Interviewer: How does a nanobody grip a site that mixes oily side chains with charges and hydrogen-bonding groups? That is the problem posed by this VOC domain-containing protein from Companilactobacillus.

The target sequence is: MIKKFELMLYVNDVEKVSKFWQDALNAKELAKSPPPDGSSTVKHSVLDQVNINLFNIDFIKKYSPMVSLEFPSIMLMADDLENLHEQISKYSSEVSDISEQSGMTTFNFADPENNHIAIGKI

The starting nanobody is: QVQLVESGGGLVQAGGSLRLSCAASGFTVSALEMAWYRQAPGKEREWVAAIKAGSGETKYADSVKGRFTISRDNAKNTVYLQMNSLKPEDTAVYYCYVFGSDVYWGQGTQVTVSA

Co-folded model of the target and the binder:
């Protein structure tokens, strides 16, 4: 029985992206773990039993050469999509309009490093 | 808690062999990517070898290819680095590394290769 999900994301500026997840998406910081070489990692809770863990991309490129570094396609499903659109618009430099297409209500936005994430209405 | 404990280092003559061990706790060694790194005095830590989670596919730095072998023993929850045909330039502190929900390093074991 699976009990927890963790997604590892690789970014250039861990502190900046971490603050964005906390401010724009209400993620909660769980831990910071500085590896011996001084790079930083930050773990976040985004909902119960679902974590987003941010790693410095240059560190992972250097020390975990078998890991894929591409930013994944992420869809977050929300029941208060319109409120979340307003909140994210305070922090993101690029937020699409809310679109309805084939019965699906969605928008996308950019994080501080221009990685795009989608929100869908449930 | 993830913990990595390296052992098996020591002084060896050029051309000799050593086997390093990394005893792991807090996770199963086949479940995560594991690697060996080394750091010579005054130099940056450099990658030596890695073993992939699950499949056990291995990769090696060019400087050690054909001389070093990374392996794991799931029953002992341990990763090994077999080092053959050792050269003075292999002298370094050797570190075990694991990447999972975070990055973890062992404390290191010294390998010294004398001419």
């Amino acid at each position: 029985m699976i009990k927890k999900f963790e997604l590892m994301l690789y970014v250039n500026d861990v502190e900046k992206v971490s603050k964005f997840w906390q401010d724009a998406l209400n993620a909660k910081e769980l831990a910071k773990s500085p590896p011996p070489d001084g790079s930083s990692t930050v773990k976040h809770s985004v909902l119960d039993q679902v974590n987003i863990n941010l790693f410095n991309i240059d560190f992972i490129k250097k020390y975990s050469p078998m890991v894929s570094l591409e930013f994944p396609s992420i869809m977050l499903m929300a029941d208060d999509l319109e409120n979340l659109h307003e909140q994210i618009s305070k922090y993101s430099s690029e937020v699409s309009d809310i679109s309805e297409q084939s019965g699906m209500t969605t928008f996308n936005f950019a994080d501080p490093e221009n990685n795009h994430i989608a929100i869908g209405k449930i | 808690q993830v913990q990595l404990v390296e052992s098996g280092g020591g002084l060896v003559q050029a051309g000799g062999s050593l086997r390093l061990s990394c005893a792991a706790s807090g996770f199963t060694v086949s479940a995560l990517e594991m690697a060996w790194y080394r750091q010579a005095p005054g130099k940056e830590r450099e990658w030596v070898a890695a073993i992939k989670a699950g499949s056990g596919e291995t990769k090696y730095a060019d400087s050690v290819k054909g001389r070093f072998t990374i392996s794991r023993d799931n029953a002992k929850n341990t990763v090994y680095l077999q080092m053959n045909s050792l050269k003075p330039e292999d002298t370094a502190v050797y570190y075990c590394y694991v990447f999972g929900s975070d990055v973890y390093w062992g404390q290191g074991t010294q390998v010294t290769v004398s001419a």

Designer: It has to cover greasy surface without stranding polar groups. All structures and outcomes here are computed predictions, not measurements. Numbering runs sequentially along each chain, not by an antibody scheme, and every substitution is in the binder.

Interviewer: Does p.Glu33Phe, in CDR1, strengthen or weaken the predicted grip?

Designer: It weakens it. Glu33 rests against the target's Met66. A ring might seem a natural partner for methionine, but this mutant has no reliable pose to explain the loss.

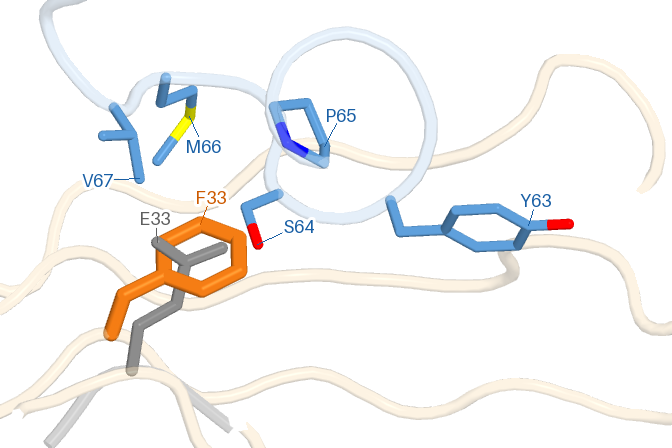
Substitution p.Glu33Phe near target residues Tyr63 to Val67, with the old side chain gray, the new one orange and the target blue. Each close-up shows one of several predicted models, with close polar atoms joined by dashes; the text goes by what most predictions agree on, which may be fewer bonds.

Interviewer: Do p.Glu33Arg, p.Lys52Arg and p.Phe99Ile together compromise binding relative to the baseline, the best design so far?

Designer: Yes, in the prediction. Glu33 and Lys52 touch the target's Met66, while Phe99 in CDR3 lies against its Tyr10, Phe55, Ile60 and Val67. The mutant's placement is uncertain, and no single substitution can be blamed.

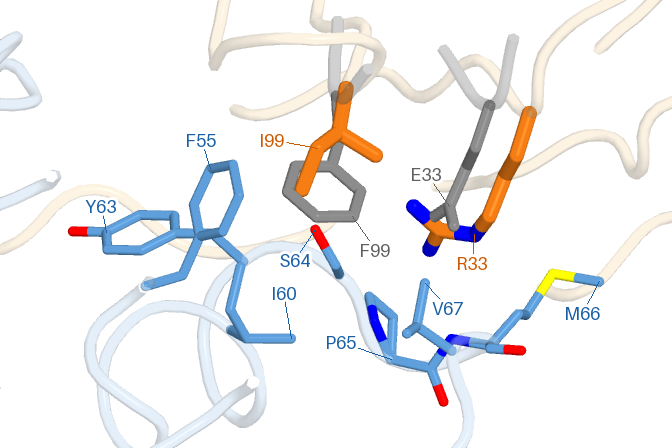
Substitutions p.Phe99Ile and p.Glu33Arg near target Phe55, Ile60 and Met66.

Interviewer: Are p.Glu33Val, p.Phe99Gln and p.Asp102Phe expected to increase affinity?

Designer: Yes, and this mutant becomes the baseline. Val33 still touches the target's Met66. Gln99 stays against target Phe55 and Ile60, adding hydrogen bonds to Tyr10 and Ser64. Phe102 trades aspartate's hydrogen bond to target Ser33 for packing across Lys32, Ser33, Thr41 and Lys43. Binder Ser101 loses its bond to Lys43. Both CDR3 substitutions look chemically apt, but the credit is shared among all three.

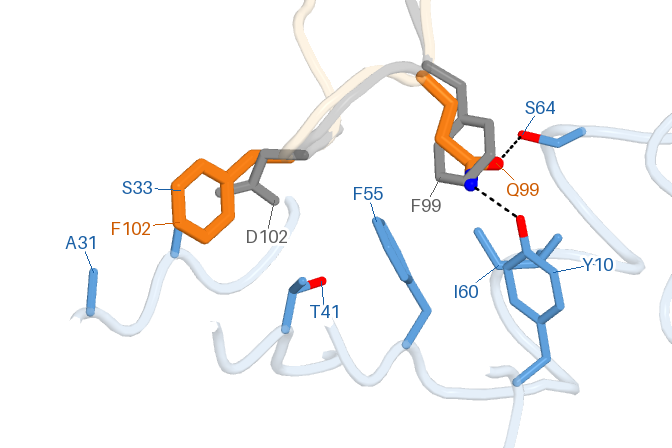
Substitutions p.Phe99Gln and p.Asp102Phe among target Tyr10, Ser33, Thr41, Phe55 and Ser64.

Interviewer: Hypothetically, would p.Ser101Val make binding worse or better?

Designer: Far worse, by prediction. Ser101 now hydrogen-bonds to the target's Glu6 and makes a backbone hydrogen bond with its Asn53. The mutant has no dependable pose, but valine adds bulk and cannot donate a side-chain hydrogen bond.

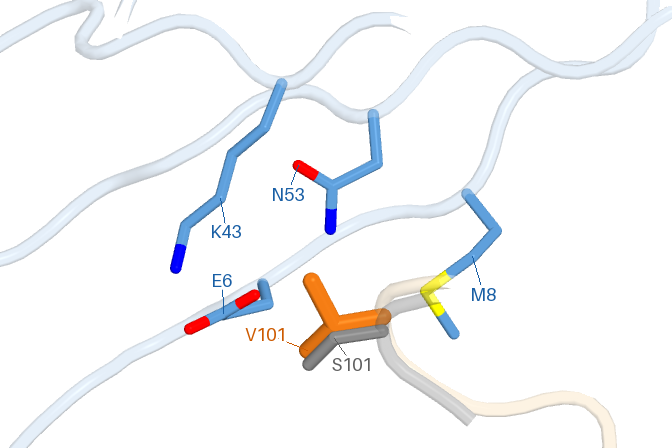
Substitution p.Ser101Val near target Glu6 and Asn53.

Interviewer: Does the smaller p.Ser101Ala give better affinity than the baseline?

Designer: No, much poorer predicted affinity, again without a settled pose. Alanine simply removes the hydroxyl, so I infer that the bond to target Glu6 matters.

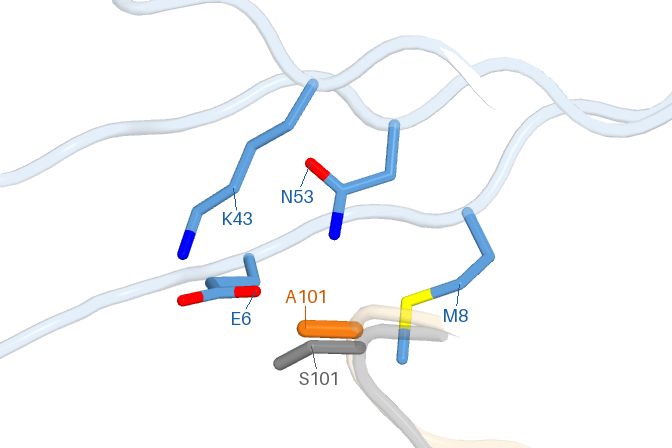
Substitution p.Ser101Ala near target Glu6 and Asn53.

Interviewer: Would you expect p.Lys52Asp, p.Tyr97Arg and p.Ser101Gln to help engagement?

Designer: No, they are predicted to hinder it severely. They alter Lys52's contact with target Met66, Ser101's bond to Glu6, and Tyr97, which lies against target Phe59, Tyr63 and Ser64 and hydrogen-bonds to that serine. With no trustworthy pose, their effects cannot be separated.

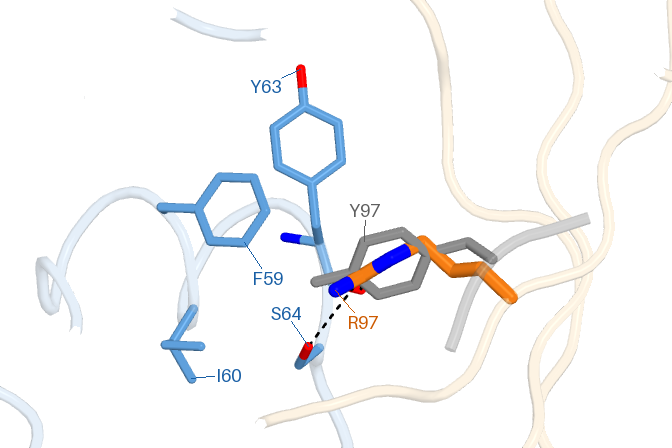
Substitution p.Tyr97Arg near target Phe59, Tyr63 and Ser64.

Interviewer: Does p.Gln99Leu weaken or strengthen the modelled grip?

Designer: It weakens it greatly, leaving the pose unresolved. Leucine could suit the target's Phe55 and Ile60, but cannot replace glutamine's hydrogen bonds to Tyr10 and Ser64. This baseline probably depends on them.

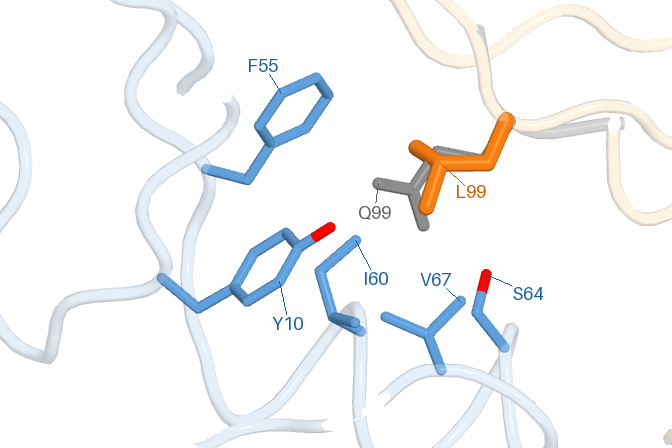
Substitution p.Gln99Leu near target Tyr10, Phe55, Ile60 and Ser64.

Interviewer: Do p.Lys59Ser, p.Tyr97Trp and p.Ser101Ala compromise binding?

Designer: Yes, the predicted loss is large, with no clear pose. Lys59 normally touches target Met66, and Tyr97 bonds to target Ser64. Since p.Ser101Ala is very damaging alone, we learn little about the other two.

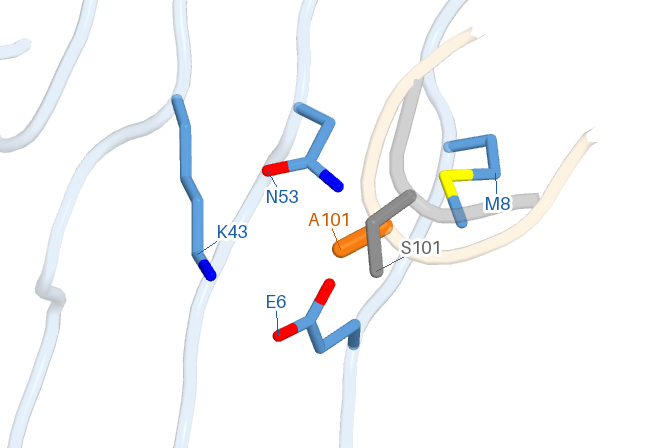
Substitution p.Ser101Ala near target Glu6, Met8, Lys43 and Asn53.

Interviewer: Is p.Phe102Tyr expected to increase affinity?

Designer: No, a decrease is expected. Phe102 lies across the target's Lys32, Ser33, Thr41 and Lys43. An added hydroxyl might crowd that spot or be costly to strip of water, though the pose is too uncertain to tell.

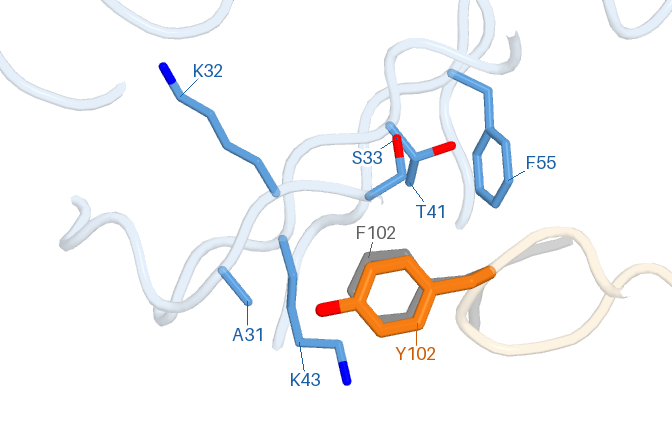
Substitution p.Phe102Tyr near target Lys32, Ser33, Thr41 and Lys43.

Interviewer: Would p.Val29Thr, in CDR1, make binding worse or better?

Designer: Better, by prediction, so it joins the baseline. Neither residue makes lasting contact with the target. Elsewhere, binder Leu32 gains contact with target Met8, and Lys52 hydrogen-bonds to the backbone of target Met66. Binder Val33 leaves Met66, and framework Glu44 loses its salt bridge to target Lys62. The effect seems indirect, perhaps through loop shape.

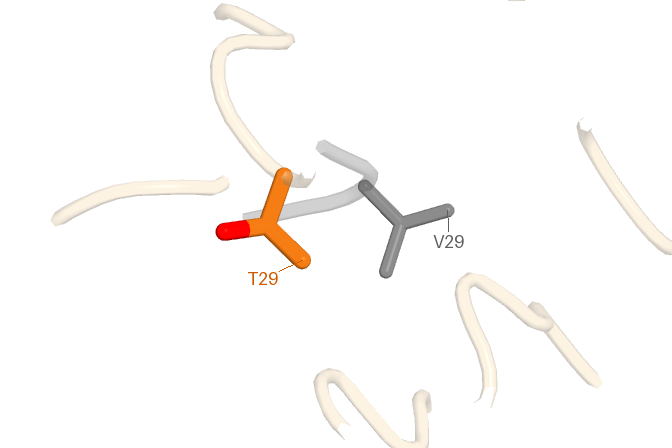
Substitution p.Val29Thr, with the old binder laid onto the new pose and no target residue close enough to draw.

Interviewer: Do p.Val33Asp, p.Tyr97Leu and p.Phe102Leu give better affinity?

Designer: No, far poorer predicted affinity, and no convincing pose. A charge replaces the valine now touching target Val67, and two well-packed rings disappear, including the one that reaches target Ala31. Any of these could contribute.

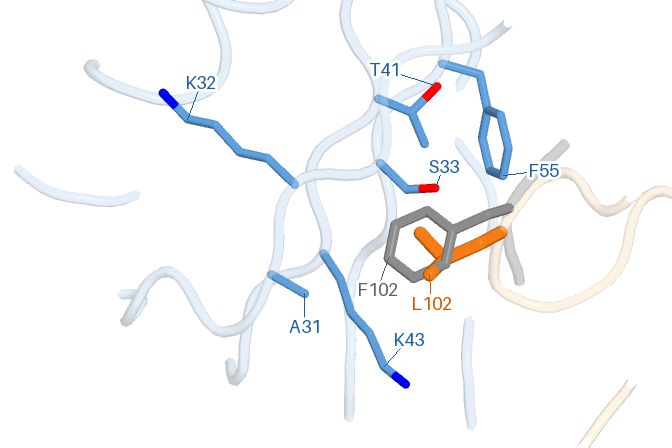
Substitution p.Phe102Leu near target Ala31, Lys32, Thr41 and Lys43.

Interviewer: Would you expect p.Lys52Leu, in CDR2, to help engagement?

Designer: Yes, it is predicted to help, and it is carried forward. Leucine gives up the hydrogen bond to the backbone of target Met66 but still nestles against that residue. Presumably an uncharged, oily neighbor suits methionine well enough to outweigh the lost bond.

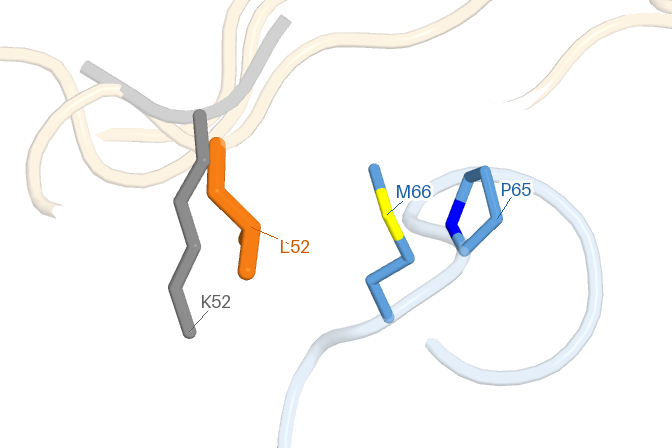
Substitution p.Lys52Leu beside target Pro65 and Met66.

Interviewer: Do p.Thr58Met, p.Lys59Tyr and p.Gly100Ile strengthen or weaken the predicted grip?

Designer: They weaken it sharply. Thr58 grazes target Met66, Lys59 rests on it, and Gly100 only brushes target Met8 and Phe55. Replacing glycine could strain CDR3, but without a credible pose or separate mutants, that is a guess.

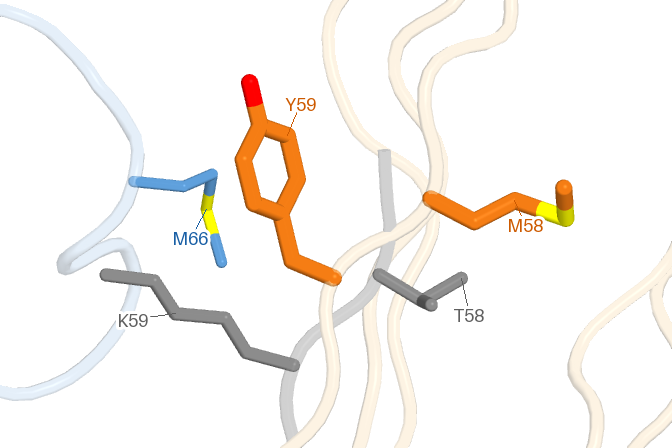
Substitutions p.Lys59Tyr and p.Thr58Met near target Met66.

Interviewer: Does p.Val33Phe compromise binding relative to the baseline?

Designer: No, it roughly matches it in the prediction, so the baseline stays. The ring keeps valine's current contacts with target Ser64 and Val67 and adds Pro65. Meanwhile binder Ala50 loses Pro65, and Tyr97 loses its packing against Ser64, so the changes may cancel.

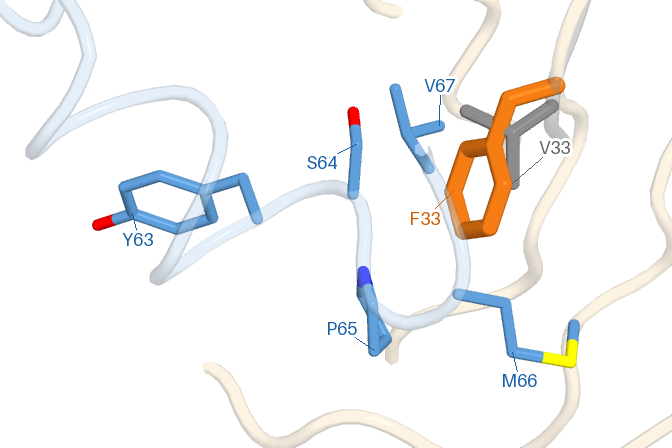
Substitution p.Val33Phe beside target Ser64, Pro65 and Val67.

Interviewer: Is p.Ser101Asn expected to increase affinity?

Designer: No, a large decrease is expected. Asparagine keeps both the hydrogen bond to target Glu6 and the backbone bond with Asn53, and also presses against Glu6. The contacts don't explain the loss. Perhaps the position needs serine's small size as well as its hydroxyl.

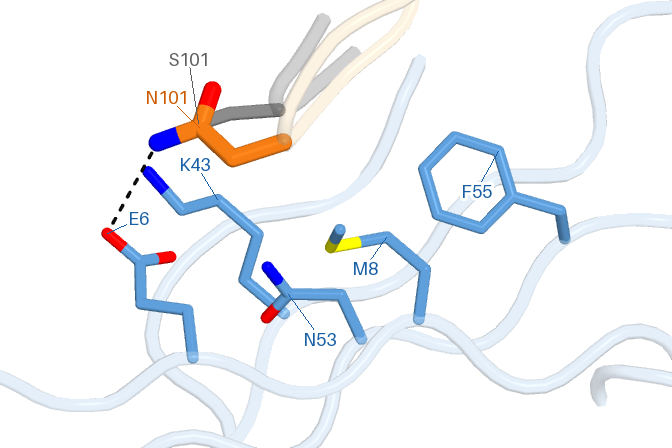
Substitution p.Ser101Asn near target Glu6 and Asn53.

Interviewer: Would p.Val33Phe with p.Ile51Leu and p.Glu57Gln make binding worse or better?

Designer: Better, by prediction, making this the baseline. Phe33 again covers target Ser64, Pro65 and Val67, while binder Trp47 and Ala50 lose Pro65. Leu51 only skims target Met66, as isoleucine does, and Gln57 keeps glutamate's contact with it, minus the charge. Since p.Val33Phe alone is about neutral, the gain seems to need one or both CDR2 substitutions.

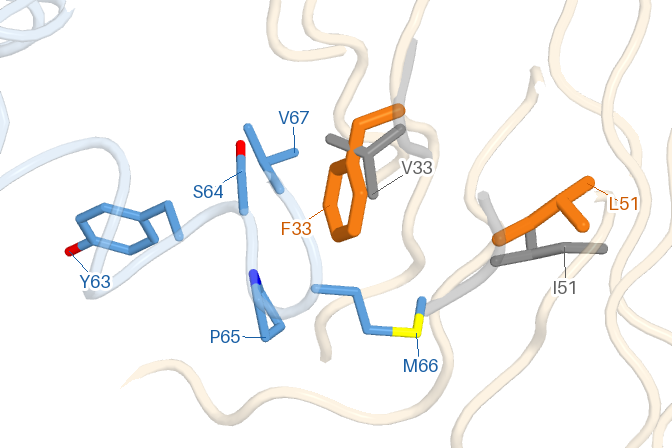
Substitutions p.Val33Phe and p.Ile51Leu near target residues Tyr63 to Val67.

Interviewer: Which design is best overall?

Designer: That last mutant, predicted to bind far better than the start, with moderate confidence in its interface. It carries p.Val29Thr, p.Glu33Phe, p.Ile51Leu, p.Lys52Leu, p.Glu57Gln, p.Phe99Gln and p.Asp102Phe.

Its sequence is: QVQLVESGGGLVQAGGSLRLSCAASGFTTSALFMAWYRQAPGKEREWVAALLAGSGQTKYADSVKGRFTISRDNAKNTVYLQMNSLKPEDTAVYYCYVQGSFVYWGQGTQVTVSA

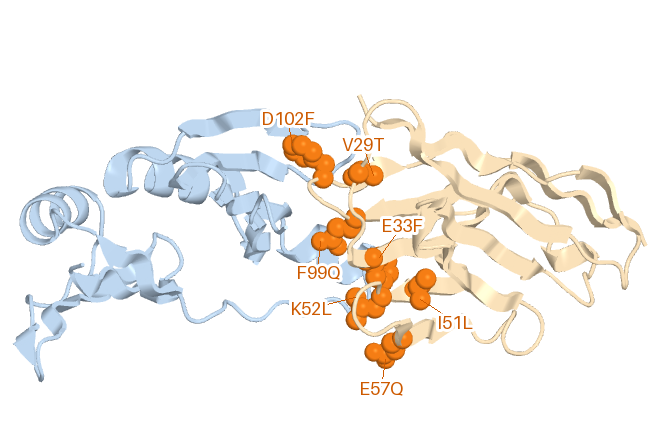
The final complex, target pale blue and binder pale orange, with side chains that differ from the start as orange spheres.

Interviewer: What does this target want from a binder?

Designer: The predictions favor a precisely matched CDR3: glutamine at 99 to bond with target Tyr10 and Ser64, serine at 101 for target Glu6, and phenylalanine at 102 across target Ala31 to Ser33, Thr41 and Lys43. Binder Tyr97, Val103, Tyr37 and Trp105 cover the helix bearing target Phe59 and Tyr63, though none is tested singly.

Around the target's Ser64 to Val67 loop, they favor leucine at binder position 52, with Gln57 and Lys59 also against Met66, and valine or phenylalanine at 33. That ring is context-dependent, since it hurts the starting design. Away from the interface, they prefer threonine at 29. They advise against leucine at 99, tyrosine at 102, and replacing Ser101, even with a residue that keeps its hydrogen bonds.